Reading a nanobody interface on a charged, stranded surface

The target is a thioesterase superfamily protein from Halobacteriales, and the binder is a nanobody. The site poses a mixed chemical problem. Exposed strands present arginines (R99, R103) close to acids (E101, D117, E121), with the greasy surfaces of V119 and W127 among them. A binder has to cover the nonpolar patches without stranding a charge or placing it beside its own kind.

The target sequence: MTGPSKTSSERVLAETGLLSWLGITIVEESEGNAVLRLPHRKELTNPNGDTLHGGVLATLLDNAAGTALRTVLKDPETALYATTEMNLSYLRPATGDLRAEARVRRHGRSLAVIEVDIVSERTPGEWTTVVVGRASYYVDEGE

The starting nanobody: QVQLQESGGGLVQAGGSLRLSCAASGNTRSFRHMGWYRQAPGKEREFVAAIFSLGSTDYADSVKGRFTISRDNAKNTVYLQMNSLKPEDTAVYYCASLTDGYWGQGTQVTVSS

Here is the predicted structure of the unmutated complex.
């Protein structure tokens, strides 16, 4: 049975013009984990070739982390949360479609830490890790 | 620096099953995103399956529904369960670290008709 209603994260992606324009989609979201995709497009590349702009990768990391976080919030529609830090190590040029994998590392009283890897696939089966990183969030769920 | 050792290959009749193992040693930070590839004689090496650090997976169309990749992080080991084997699955199967680009030595799988 397919679920007709959108998750909080699906609504964020659909209703945010930047994210919708980037083509970010959710592959999986489940307790503490998220997998997102972003197809390679020429409009997203640096002027010197096929390498995706580093800001595109950072945007994907932030949204993958946010999607993972929302899966463990009591009520993601009403919780207050905001990114406080992002750390990215750019390991290799990203020249293909992107897949981001986010996992909540810590969900404390007011702080959440999410680890994110981004891999790129230029041709089928040719995966390359292009970013390892993490995001930290302030979290206030009330009560 | 990671060293990858495949095992579990062999000869099997069509329709049979095998389970391949890939044990990683050395730098375990490289045991994050792992894959299986295969190369039949005279052909290019081709993708079979990938498993990512969070456990999500990707498969070549030719093996979907028949092969299952899995991992045991405590043992730094990746598995490939191969069911409903066909003669066209005959190849040397290689384990690979997708982070570092390291490959194992390969294990032969031969499927007789």
């Amino acid at each position: 049975m397919t679920g007709p209603s959108k998750t909080s994260s699906e609504r964020v992606l659909a209703e945010t013009g930047l994210l919708s324009w980037l083509g970010i989609t959710i592959v999986e979201e489940s307790e503490g984990n998220a997998v997102l995709r972003l197809p390679h497009r020429k409009e997203l590349t640096n002027p010197n070739g096929d390498t995706l702009h580093g800001g595109v990768l950072a945007t994907l990391l932030d949204n993958a982390a946010g999607t993972a976080l929302r899966t463990v919030l009591k009520d993601p529609e009403t919780a207050l949360y905001a990114t406080t830090e992002m750390n990215l190590s750019y390991l290799r040029p990203a020249t293909g479609d992107l897949r981001a994998e986010a996992r909540v590392r810590r969900h404390g009283r007011s702080l959440a830490v999410i680890e994110v890897d981004i891999v790129s696939e230029r041709t089928p089966g040719e995966w390359t890790t292009v970013v390892v990183g993490r995001a930290s969030y302030y979290v206030d769920e009330g009560e | 620096q990671v060293q990858l050792q495949e095992s579990g290959g062999g000869l099997v009749q069509a329709g049979g099953s095998l389970r391949l193992s890939c044990a990683a040693s050395g730098n375990t930070r490289s045991f994050r995103h792992m894959g299986w590839y295969r190369q039949a004689p005279g052909k290019e090496r081709e993708f079979v399956a990938a498993i990512f650090s969070l456990g999500s997976t990707d498969y070549a169309d030719s093996v979907k529904g028949r092969f299952t990749i899995s991992r045991d992080n405590a043992k730094n080991t990746v598995y490939l369960q191969m069911n409903s084997l066909k003669p066209e699955d005959t190849a040397v199967y290689y384990c690979a670290s997708l982070t570092d680009g390291y490959w194992g030595q390969g294990t032969q799988v031969t499927v007789s008709s």

Residues are numbered sequentially along each chain, not by an antibody scheme. In the starting model, binder R32 forms a salt bridge with target D117, F52 and L54 lie across the strands, and L98 rests on W127. The structures and the outcomes alike are computed, and no experiment has tested them.

1. What happens if the CDR2 aromatic gains a positive charge, F52->R? The mutation is computed to be unfavorable, so the working design stays as it is. Binder F52 sits against target R99, E101, V119 and W127. The model finds no reliable placement for the arginine, so its contacts can't be read. A likely problem is a positive charge arriving beside R99 while the aromatic surface is lost.

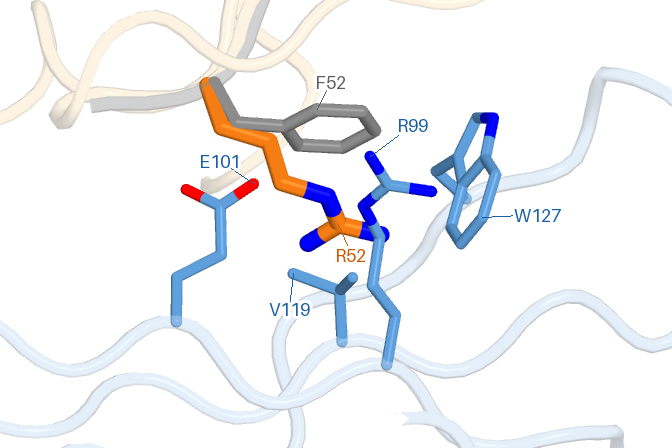
F52->R modelled onto the earlier pose, with the old side chain in gray, the new one in orange and target residues R99, E101, V119 and W127 in blue. These views use one predicted model apiece and draw its polar contacts as dashes; the text counts only contacts that most of the models share.

2. Two positions along in CDR2, can a much larger side chain take leucine's place, L54->W? This is expected to hurt, and the mutation is not kept. Binder L54 nestles against target E101, A102 and R103, and its backbone hydrogen-bonds to E101. The tryptophan has no dependable modelled position. Its bulk may simply be too much for a spot that leucine fills.

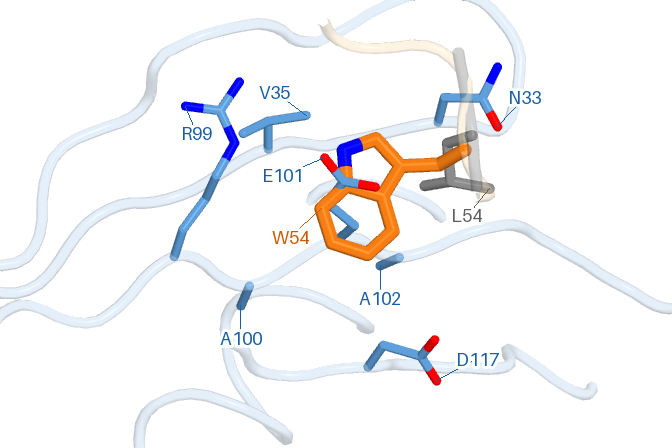
L54->W modelled onto the earlier pose, near target residues N33, V35, R99, A100, E101, A102 and D117.

3. What does an acid do in CDR3 where there was no side chain at all, G101->E? It is computed to be favorable, and this candidate becomes the working design. Binder G101 had no steady contact with the target, whereas E101 of the binder lies against target R92 and forms salt bridges with R92 and R122. Opposite charges meeting is the probable benefit. Elsewhere, binder D58 gains a hydrogen bond to W127, while Y37 loses its packing on G125.

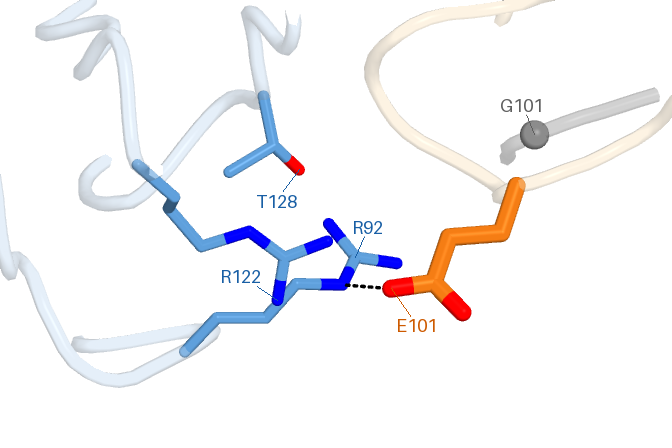
G101->E in CDR3, with target residues R92, R122 and T128.

4. Position 52 again, now with a negative charge: how does F52->E fare? It is expected to hurt badly, and the working design is unchanged. The phenylalanine still covers target R99, E101, V119 and W127, and the glutamate gets no trustworthy pose. R99 might have welcomed an acid, but target E101 is just as near, and the contact with V119 and W127 calls for a nonpolar group.

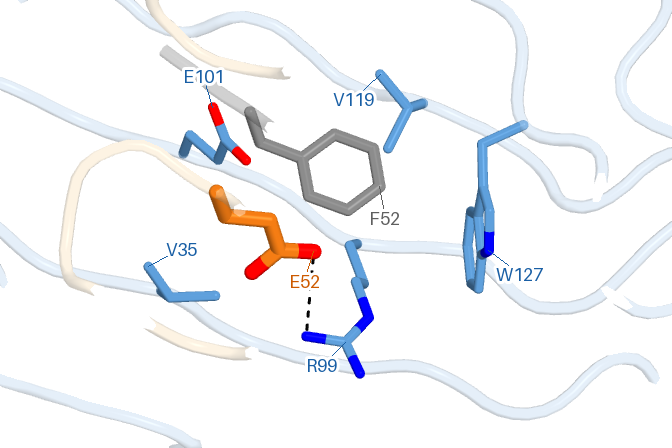
F52->E in CDR2, with target residues V35, R99, E101, V119 and W127.

5. How much can a single added hydroxyl matter, A50->S? A great deal, according to the model: the mutation is computed to be strongly unfavorable and is dropped. Binder A50 only grazes target W127, and the serine has no well-defined pose. So slight a contact doesn't account for so large a loss, and the reason remains open.

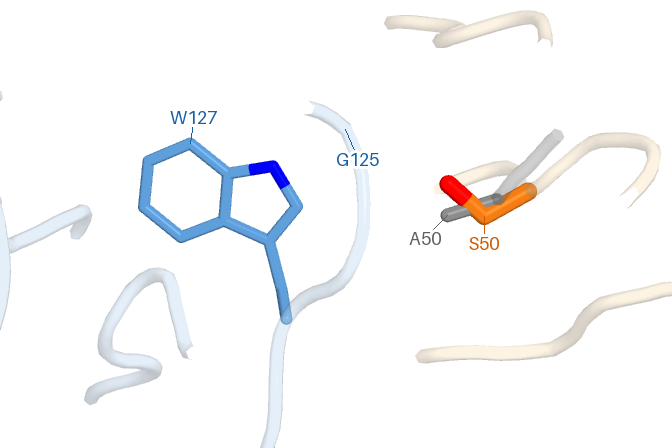
A50->S in CDR2, with target residues G125 and W127.

6. Can two ring-bearing side chains serve CDR2 better than the originals, L54->Y with S56->H? Together they are expected to hurt badly, so neither is carried forward. Binder L54 packs against target N33, E101 and R103 and keeps its backbone hydrogen bond to E101, while S56 hydrogen-bonds to E101 as well. Neither replacement has a reliable modelled position. Added bulk in a close-fitting region is a plausible cause, but the pair can't be separated.

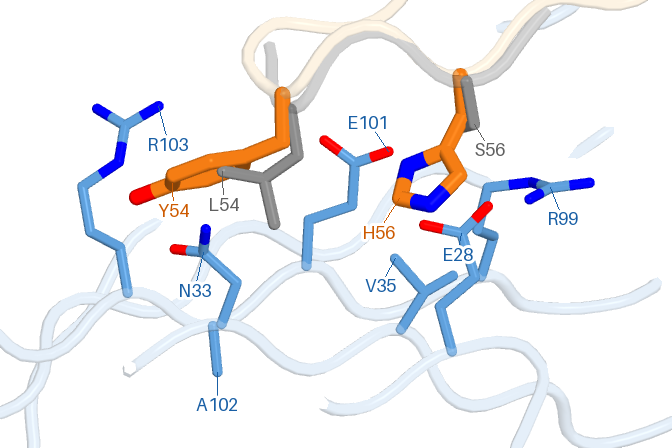
L54->Y and S56->H modelled onto the earlier pose, near target residues E28, N33, V35, R99, E101, A102 and R103.

7. What if CDR1 receives an aromatic while CDR2 gives up a polar side chain, R29->Y with S56->G? The pair is computed to be favorable and becomes the working design. Binder R29 had no steady contact; Y29 now packs on target V132. In exchange, the hydrogen bond from S56 to E101 disappears, G56 just grazes R99, and S53 loses its backbone hydrogen bond to R103. The new nonpolar contact may outweigh those losses, though the gain belongs to the pair.

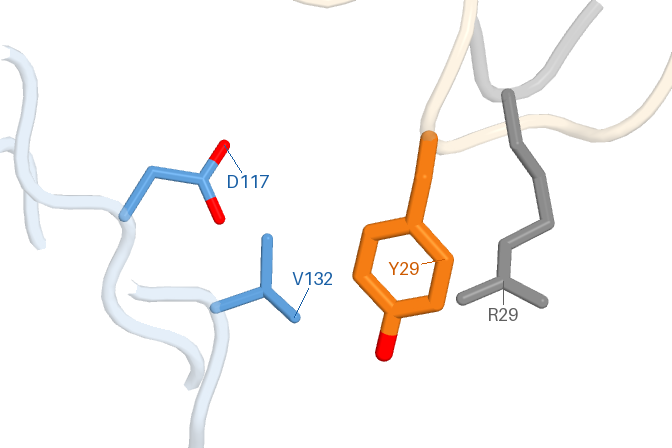
R29->Y in CDR1, with target residues D117 and V132.

8. Binder D58 sits near target E121, an acid facing an acid. Does a neutral, greasy side chain relieve this, D58->I? No: it is expected to hurt badly, and D58 stays. The aspartate also hydrogen-bonds to target W127, and isoleucine's side chain cannot do that. The model gives I58 no settled position, but losing a polar partner probably costs more than easing the repulsion saves.

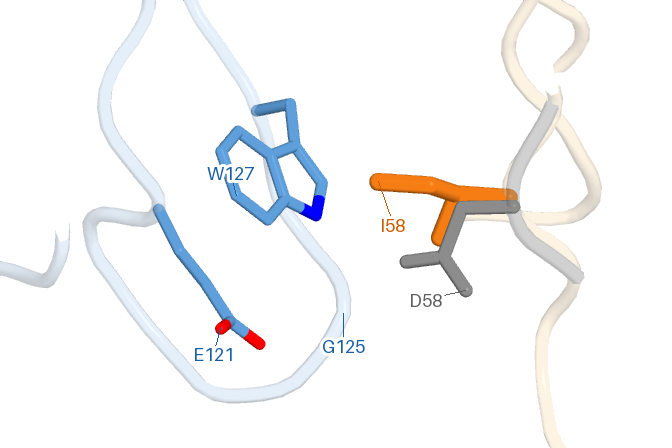
D58->I in CDR2, with target residues E121, G125 and W127.

9. If charge is the difficulty at position 52, would a larger aromatic do, F52->W? This too is computed to be unfavorable, and the phenylalanine remains. Here the new side chain is placed with confidence, and it touches the same target residues as before: R99, V119 and W127. The changes lie around it. Binder F47 and A50 gain packing on W127, and D58 gains a salt bridge with target R37, but Y29 loses V132, R32 loses its salt bridge with E115, and H33 loses V119. The wider ring system may be accommodated at its neighbours' expense.

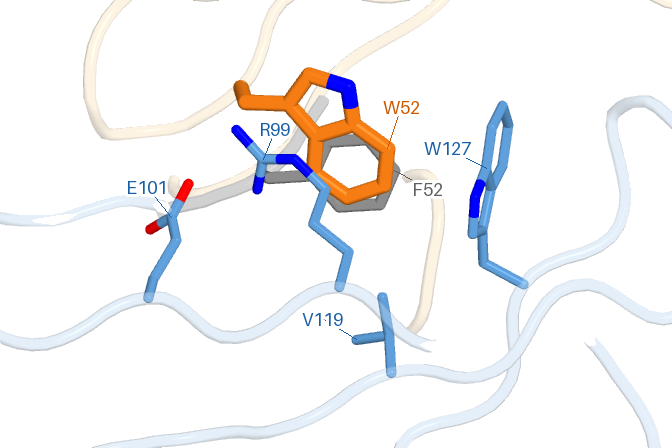
F52->W in CDR2, with target residues R99, E101, V119 and W127.

10. Can CDR1 and CDR2 both take larger side chains, H33->Y with G56->M? The combination is expected to hurt badly and is set aside. Binder H33 hydrogen-bonds to target D117 and packs on D117 and V119, while G56 scarcely meets R99. Neither new residue is placed reliably. Crowding is one possible explanation, and nothing here shows which mutation does the harm.

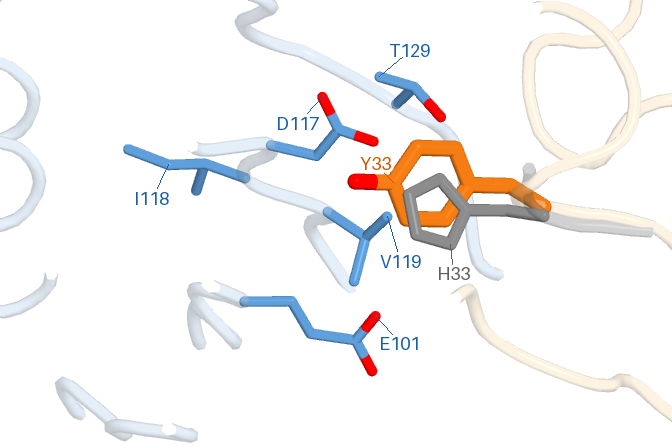
H33->Y modelled onto the earlier pose, near target residues E101, D117, I118, V119 and T129.

11. In CDR3, what follows from trading a polar side chain for a greasy one and lengthening the acid beside it, T99->L with D100->E? The pair is computed to be strongly unfavorable, and the working design holds. Binder T99 hydrogen-bonds to target T129, packs on it, and makes a backbone hydrogen bond to R92; D100 has only a faint contact with R92. No confident arrangement emerges for the new residues. Leucine's side chain can't hydrogen-bond, which may be part of the cost, but the two mutations remain entangled.

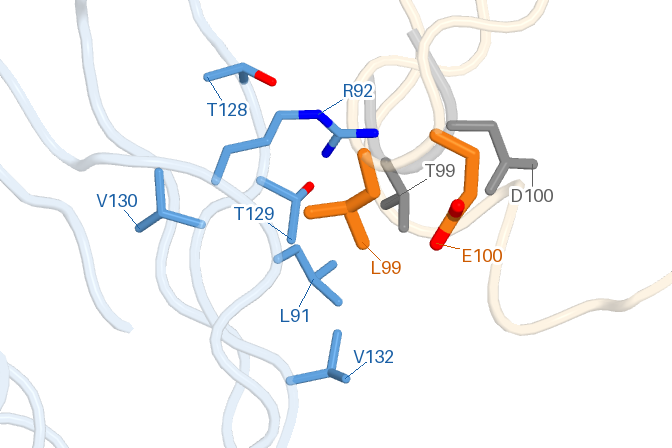
T99->L and D100->E modelled onto the earlier pose, near target residues L91, R92, T128, T129, V130 and V132.

12. Does an aromatic suit the CDR3 position that faces target W127, L98->F? It is expected to help, and F98 enters the working design. Binder L98 packs on W127 and has backbone hydrogen bonds with T128 and T129. F98 keeps all of these and adds packing on T128, while binder F47 gains contact with W127. A larger nonpolar surface against the tryptophan is the likely advantage.

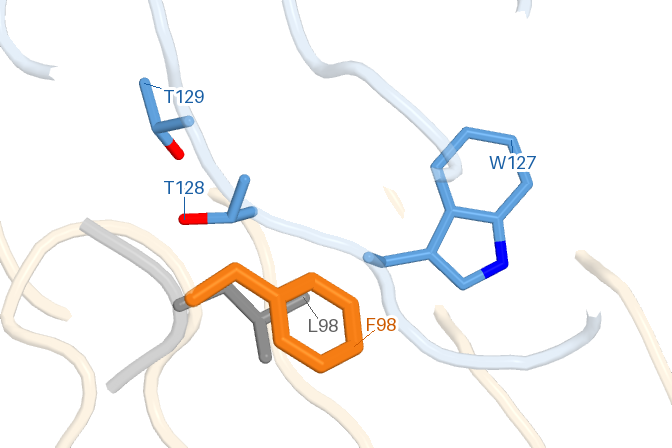
L98->F in CDR3, with target residues W127, T128 and T129.

13. What if position 52 keeps its ring but gains a hydroxyl, while position 98 turns from aromatic to branched, F52->Y with F98->I? Together they are computed to be strongly unfavorable, so both phenylalanines stay. Binder F52 covers target R99, E101, V119 and W127, and F98 covers W127 and T128; neither replacement has a dependable pose. A polar hydroxyl in the mostly nonpolar setting of position 52 could be to blame, but this candidate alone cannot tell.

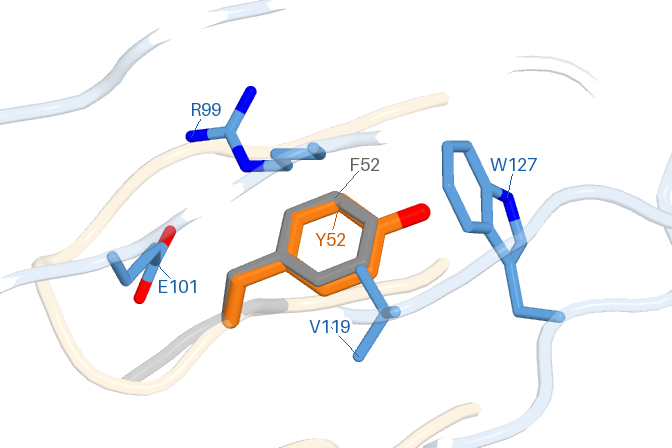
F52->Y modelled onto the earlier pose, near target residues R99, E101, V119 and W127.

14. Would a small, uncharged polar group be tolerated at position 52, F52->N? It is expected to hurt badly, and the working design keeps F52. Asparagine avoids a charge clash with target R99 or E101, yet the model can't place it convincingly. It is smaller and more polar than phenylalanine, so it probably offers too little to V119 and W127.

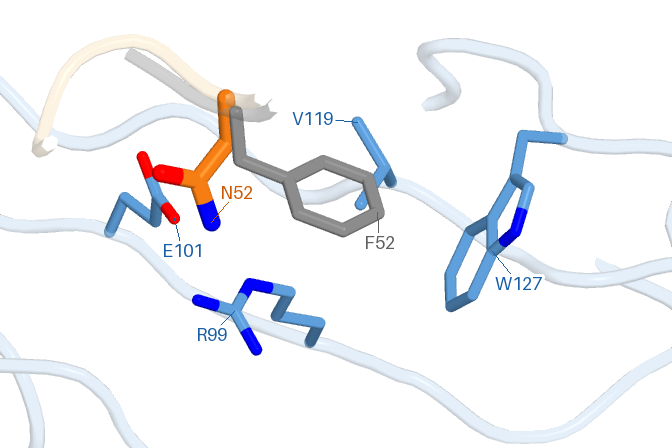
F52->N modelled onto the earlier pose, near target residues R99, E101, V119 and W127.

15. How does isoleucine at position 98 fare with a different partner, F98->I with S53->M? This pair is computed to be favorable and is carried forward. Binder S53 had a side-chain hydrogen bond to target E101; M53 gives that up, keeps the backbone one, and packs on E101, R103 and D117. I98 still packs on W127 and T128, though its backbone hydrogen bonds with T128 and T129 are no longer seen. M53's broader contact may compensate, but the benefit can be assigned only to the pair.

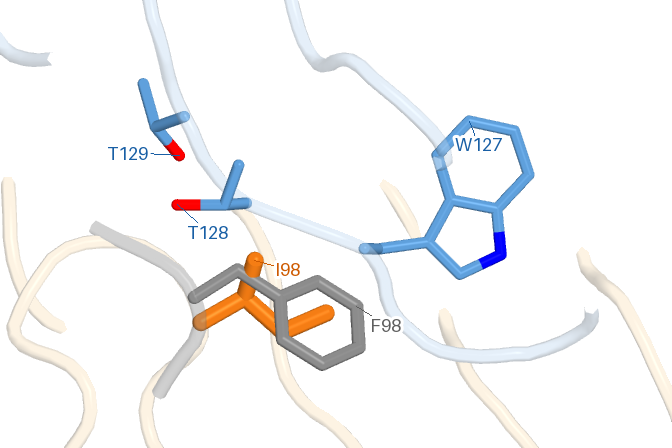
F98->I in CDR3, with target residues W127, T128 and T129.

That last candidate is the overall best, and is predicted to be a large improvement on the starting nanobody. It carries R29->Y, S53->M, S56->G, L98->I and G101->E.

The final design: QVQLQESGGGLVQAGGSLRLSCAASGNTYSFRHMGWYRQAPGKEREFVAAIFMLGGTDYADSVKGRFTISRDNAKNTVYLQMNSLKPEDTAVYYCASITDEYWGQGTQVTVSS

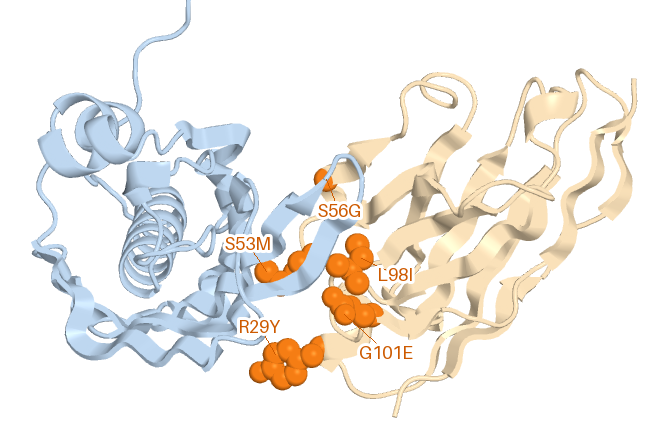
The whole final complex, with the target in pale blue, the nanobody in pale orange and the side chains that differ from the start as orange spheres.

What does this target want from a binder? The predictions most consistently favor phenylalanine at position 52, against R99, E101, V119 and W127. Charged, small polar and larger aromatic replacements all fare worse there, as does tyrosine, though that was tried only alongside another mutation. Leucine suits position 54, and tryptophan is best avoided; the case against tyrosine is less certain, since it came paired.

Position 98 wants a nonpolar side chain against W127. Leucine, phenylalanine and isoleucine all appear in working designs, so the surroundings seem to matter as much as the exact shape. At position 101 an acid suits the arginine R92. D58 is worth keeping for its hydrogen bond to W127 despite nearby E121, and A50 should stay, for reasons the contacts don't reveal.

Other lessons are more tentative. Y29 and M53 offer useful-looking packing, but each arrived with a partner. Position 56 accepts glycine in a favorable pair, while histidine and methionine appear only in unfavorable ones. H33 and T99 look worth preserving for their polar contacts with D117 and T129, though neither was tested alone.